A nanobody against a PIN domain protein from Micrarchaeota

A histidine juts from a helix of our target, a PIN domain-containing protein from a Micrarchaeota archaeon. Its ring offers both hydrogen bonds and a flat face for packing.

The target sequence: MRKVLLDTNFLLVPYQFKVDIFTQVEELLEQAHAFIVPSGVIRELENLAKGKGKEGAAARFGIKLIRHHNPEKVESSGNVDDWILSYAKETGAIVATNDRKLRVKLKKNNVKVISLLSRSRVGVV

The starting nanobody: QVQLQESGGGLVQAGGSLRLSCAVSGSIYRILIMDWYRQAPGKQRELVASLSGTGSTIYADSVKGRFTITRDNAKNTVYLQMNSLKPEDTAVYYCHAIVTLPESRYGWYEYWGQGTQVTVSS

Predicted starting complex, target first:
Amino acid sequence: MRKVLLDTNFLLVPYQFKVDIFTQVEELLEQAHAFIVPSGVIRELENLAKGKGKEGAAARFGIKLIRHHNPEKVESSGNVDDWILSYAKETGAIVATNDRKLRVKLKKNNVKVISLLSRSRVGVV
Amino acid sequence: QVQLQESGGGLVQAGGSLRLSCAVSGSIYRILIMDWYRQAPGKQRELVASLSGTGSTIYADSVKGRFTITRDNAKNTVYLQMNSLKPEDTAVYYCHAIVTLPESRYGWYEYWGQGTQVTVSS
């Protein structure tokens, strides 16, 4: 079963762009997959959710989606981006992220990346 | 054009029960999430219960075991069964929905009801 790892900034997309990322990723991949959320990403979302304004609202909404979809939670440590790169290299997981710096590192290491391609669509980059 | 219409609020004694209803009308493609929120005077609006299109449910800790969210797909209506009511449950209860529309199936739209008052006397 293919794993799709969700990064913090990707989980902000549903609120920020009014996009159903779970349905779009499911349609994009056309095969059995499971979503993974690292513990570091959850902590980042929880910290953002304390804030006022759009980013805080986006984080609170992302947390609600995580609670509904109940993805597999994986314990992570240290810098979240570094951990994500190491995990994806070791496991072959697809990484869903909009962070350009992380995306460059992932692609250099032959990790498949899903990102927001337009205001309304996600895709493989 | 999408409208949420709440009903079932009122006055009830502590320990009693009420059932709130929220009827969804208008042209929608899919309901992604249906929620109940509440807001007491002087307090922030808080999530009470949430129901996803696939049947997943979430409850606030303060209502777990007492409140149940359900949906009747034939009537396009979501319910909040509230049992063992306490005075601290007194609030305006709001229905909230996230849907997709026929013309924009990859996007989603947020709608709120007008609210219904629930008052629990001791």

Numbering is sequential along each chain, without an antibody scheme. Every structure and effect here comes from computation, not experiment.

At the start, the binder's CDR2 surrounds that histidine, target H68. Binder D35 forms a salt bridge with target K64, and W108 in CDR3 lies against target P14, K18, V19 and F61. This design is our first lead.

1. S50->R + S52->R + S56->D is predicted to be severely damaging. Of these CDR2 serines, S50 and S56 hydrogen-bond to target H68, while S52 packs against it. The variant has no reliable pose, but long, charged replacements plausibly crowd the histidine.

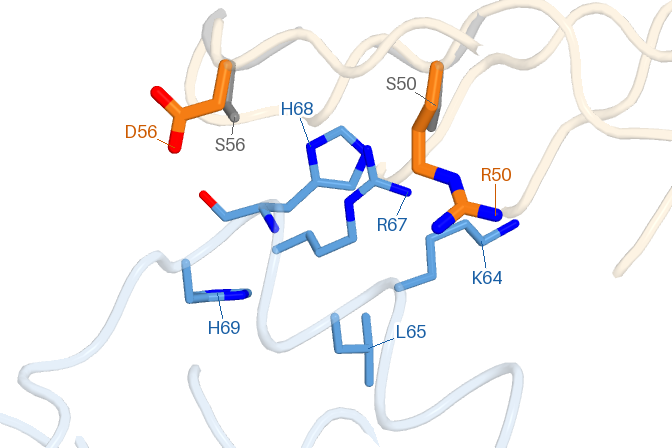
S56->D and S50->R laid onto the earlier pose near target K64, R67 and H68, with old side chains gray, new ones orange and target residues blue. Here and below, any dashes link polar atoms that lie close in one sampled model; the text counts only contacts that most of the models share.

2. With D35->S + S56->Y + T57->I, predicted affinity decreases sharply. Serine cannot keep the salt bridge to target K64, and tyrosine is bulky for the place beside target H68. Either could matter, but the model finds no convincing pose.

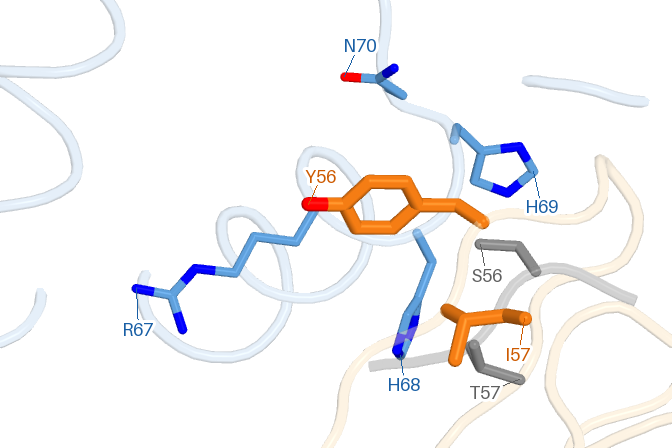
S56->Y and T57->I near target R67, H68 and H69.

3. I33->Y + R105->K + G107->M is predicted to be advantageous and becomes the current lead. In CDR1, I33 only grazes target K64, L65 and H68, whereas tyrosine packs against all three, probably through its broad ring. In CDR3, M107 reaches target S120, while K105 makes no lasting contact. Binder Y37 loses its hydrogen bond to target K64.

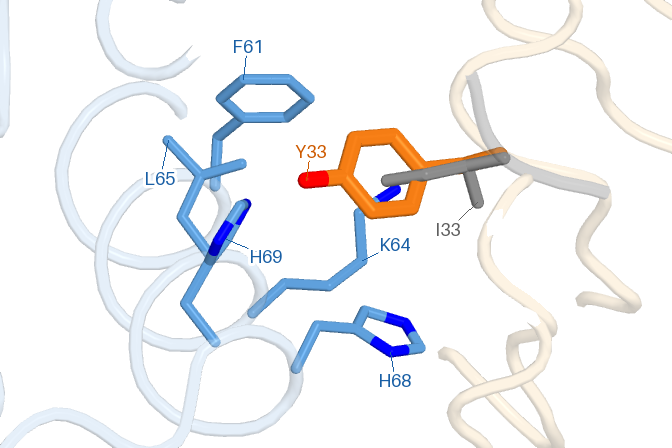
I33->Y beside target F61, K64, L65 and H68.

4. Y29->S + Y106->G is expected to be a weaker binder. Position 29 stays off the target either way. Y106 rests on target Q24 and R121, while glycine only brushes the surface and may loosen CDR3.

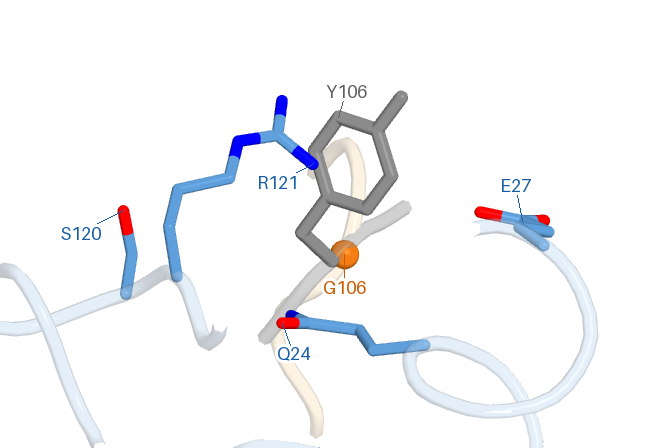
Y106->G near target Q24, E27 and R121.

5. Y33->I + I98->F is inferior by the score. Isoleucine at 33 trades target K64, L65 and H68 for F61 alone, and the new ring at 98 merely keeps the existing F61 contact. Binder W108 also loses its hold on target P14. Reduced coverage of the helix is a likely cost.

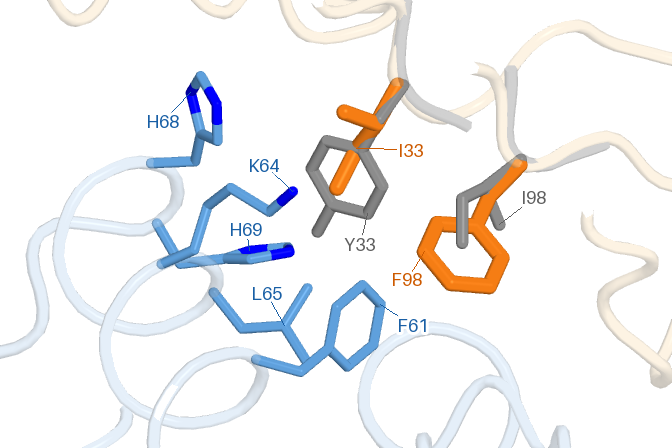
Y33->I and I98->F facing target F61, K64, L65 and H68.

6. For Y29->F + Y109->T, predicted affinity increases, and we carry both mutations forward. Neither position touches the target steadily, before or after, and binder Y106 loses its packing on target Q24. The contacts do not explain this gain.

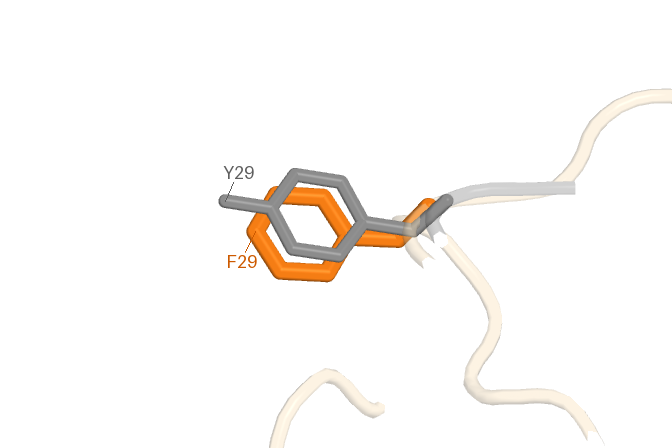
Y29->F, with no target residue close enough to be drawn.

7. I98->S + L101->I + Y106->N is superior by the score and takes over as the current lead. The smaller residues give up packing on target F61 at 98 and R121 at 106, while 101 stays clear of the interface. Elsewhere, binder Y33 gains target F61, framework L47 meets target K64, and R30 forms a salt bridge with target D20. Trimming CDR3 may let the other residues settle closer.

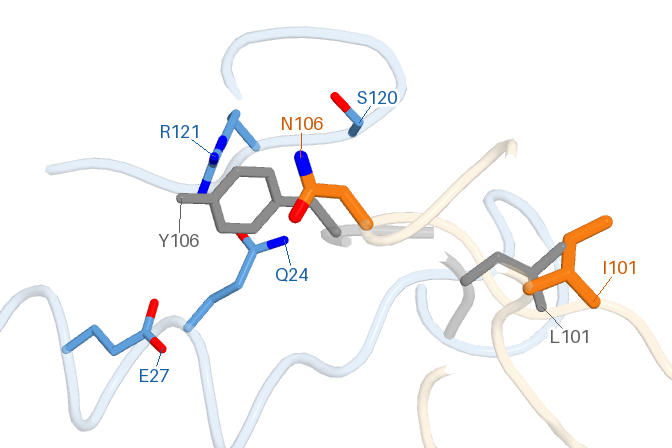
Y106->N and L101->I, with target Q24, E27 and R121.

8. Predicted affinity decreases with S98->I + N106->Y + M107->I. The two reversions restore packing on target F61 and R121, but binder Y33 loses F61 and L47 loses target K64. Isoleucine at 107 keeps target S120 but misses K18, which the longer methionine reaches. The restored contacts seem not to repay these losses.

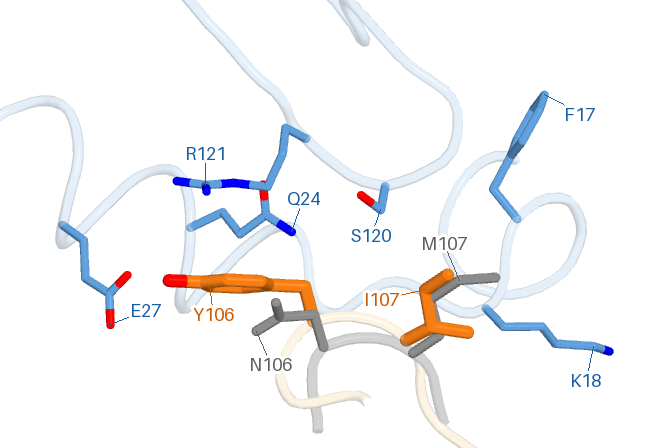
N106->Y and M107->I near target K18, S120 and R121.

9. Y33->W + S98->P is expected to be a much weaker binder. Tryptophan covers the same target residues as tyrosine, and proline has no steady contact. The pose shifts, costing binder S50 its packing on target H68 and Y59 its backbone hydrogen bond to target R67. The larger ring or proline's constrained backbone could be responsible.

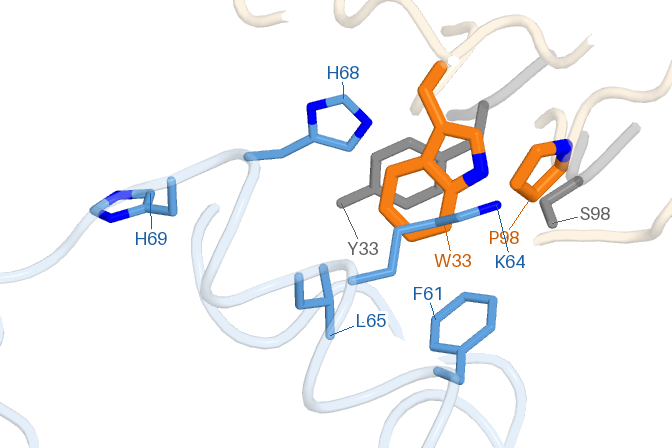
Y33->W and S98->P near target F61, K64 and H68.

10. Y33->V + S98->V + N106->Y is far inferior by the score. V98 packs on target F61 and Y106 on target R121, but V33 appears too short to cover the helix. Binder L47, S50 and Y59 also lose contacts there.

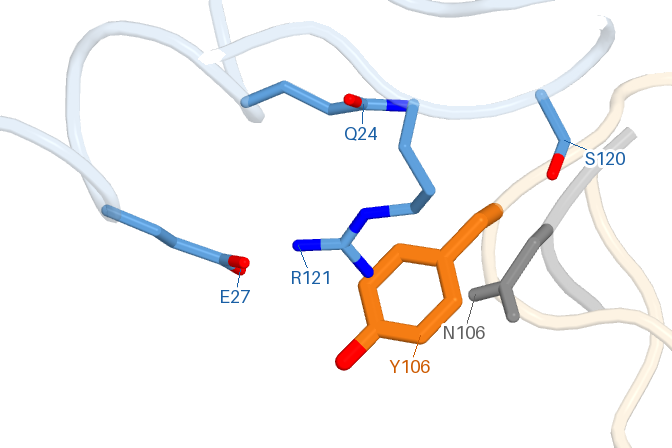
N106->Y beside target Q24, E27 and R121.

11. S50->G + L51->F is predicted to be strongly damaging. Glycine gives up both the hydrogen bond and the packing that S50 offers target H68, and phenylalanine, like leucine, scarcely reaches it. Binder Y33 gains a hydrogen bond to target H69, while E110 loses one to target Y15. The missing serine hydroxyl is a plausible cause.

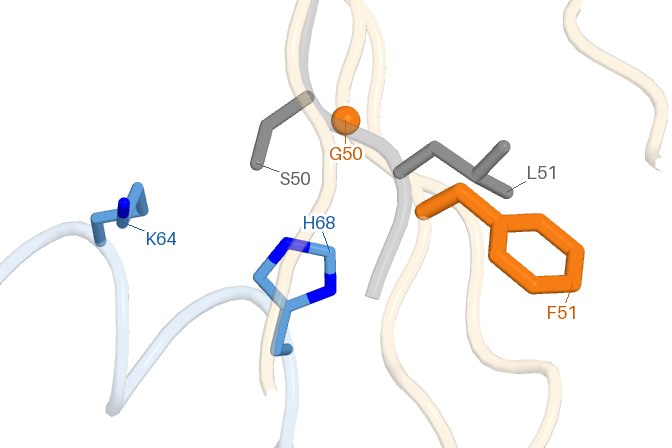
S50->G and L51->F near target K64 and H68.

12. With Y33->V + S98->I + N106->Y, predicted affinity falls steeply. I98 packs on target F61 and Y106 on target Q24, while V33 only skims target K64 and H68. Variant 8 has the same residues at 98 and 106 but keeps Y33 and suffers less. That points toward the lost ring, although the two also differ at 107.

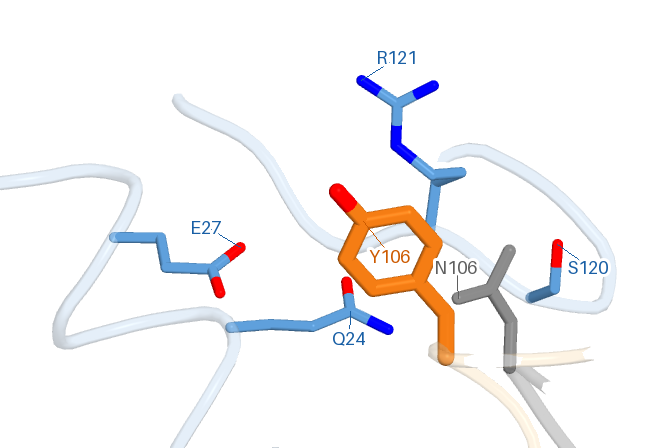
N106->Y with target Q24, S120 and R121.

13. S52->N + S56->I + S98->N is expected to bind more weakly. N52 still packs on target H68, and N98 adds F61 packing and a hydrogen bond to target K64. Isoleucine at 56, however, cannot hydrogen-bond to the histidine and hardly touches it, which may outweigh those gains.

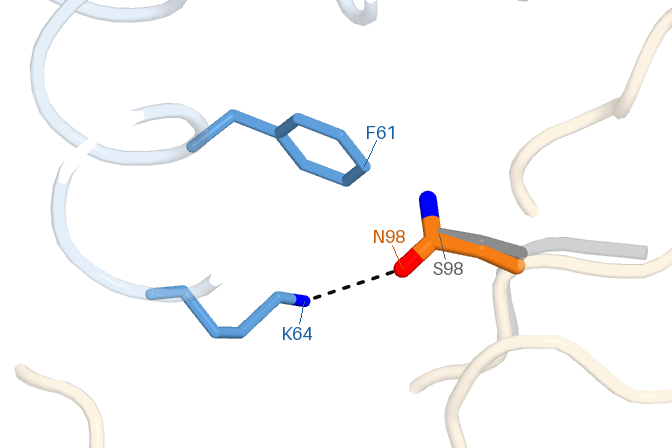
S98->N beside target F61 and K64.

14. Y33->L + I58->Q proves far inferior by the score. It replaces both the ring lying along the target helix and the CDR2 isoleucine packed against target R67 and H68. No trustworthy pose emerges, so poorer packing remains an inference.

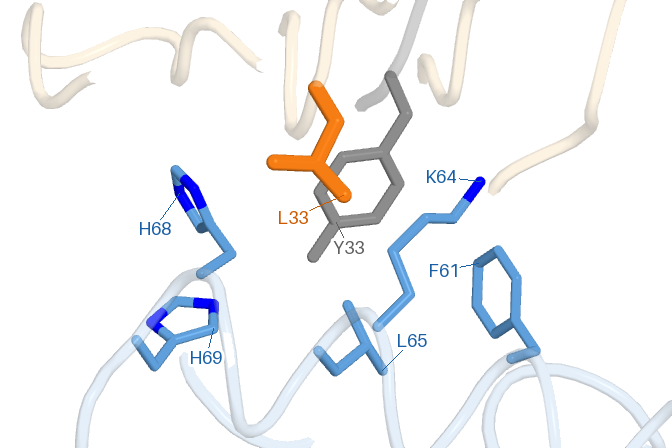
Y33->L near target F61, K64, L65 and H68.

15. L32->N + Y33->I + N106->Y brings a large decrease in predicted affinity. In the current lead, L32 packs on target D20 next to the Y33 ring. Changing both may undermine CDR1, but the pose is too uncertain to assign new contacts.

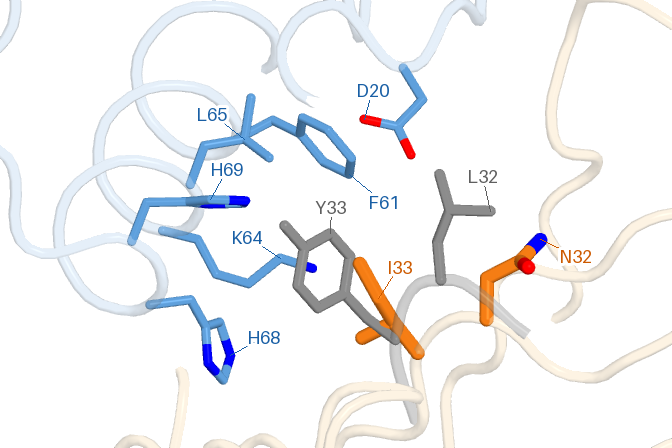
Y33->I and L32->N laid onto the earlier pose near target D20, F61 and H68.

The best design overall is variant 7, which includes the mutations of variants 3 and 6. It has a confidently modelled interface and is predicted to bind far better than the start.

Its sequence: QVQLQESGGGLVQAGGSLRLSCAVSGSIFRILYMDWYRQAPGKQRELVASLSGTGSTIYADSVKGRFTITRDNAKNTVYLQMNSLKPEDTAVYYCHASVTIPESKNMWTEYWGQGTQVTVSS

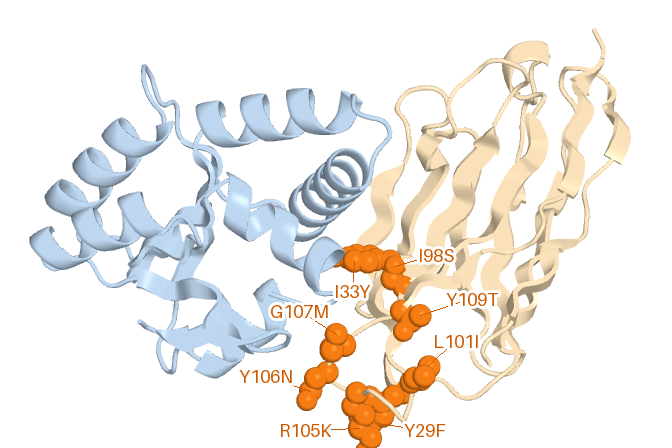
The final complex, with the target pale blue, the binder pale orange and side chains that differ from the start as orange spheres.

So what does this target want? The predictions favor a tyrosine at binder position 33, spanning target F61, K64, L65 and H68. They favor small hydrogen-bonding serines at 50 and 56, with S52 and I58 completing the enclosure of target H68. Binder D35 and R30 supply opposite charges to target K64 and D20. In CDR3, the never-mutated W108 covers target P14, Y15, K18, V19 and F61, and the long, flexible M107 reaches target K18 and S120. The favored combination has small polar residues at 98 and 106.

Because mutations always come in groups, these single-position preferences are inferred. The predictions argue against aliphatic replacements for Y33, against bulk, charge or lost hydroxyls around the target histidine, and against enlarging 98 and 106 for local contacts at the expense of the wider fit.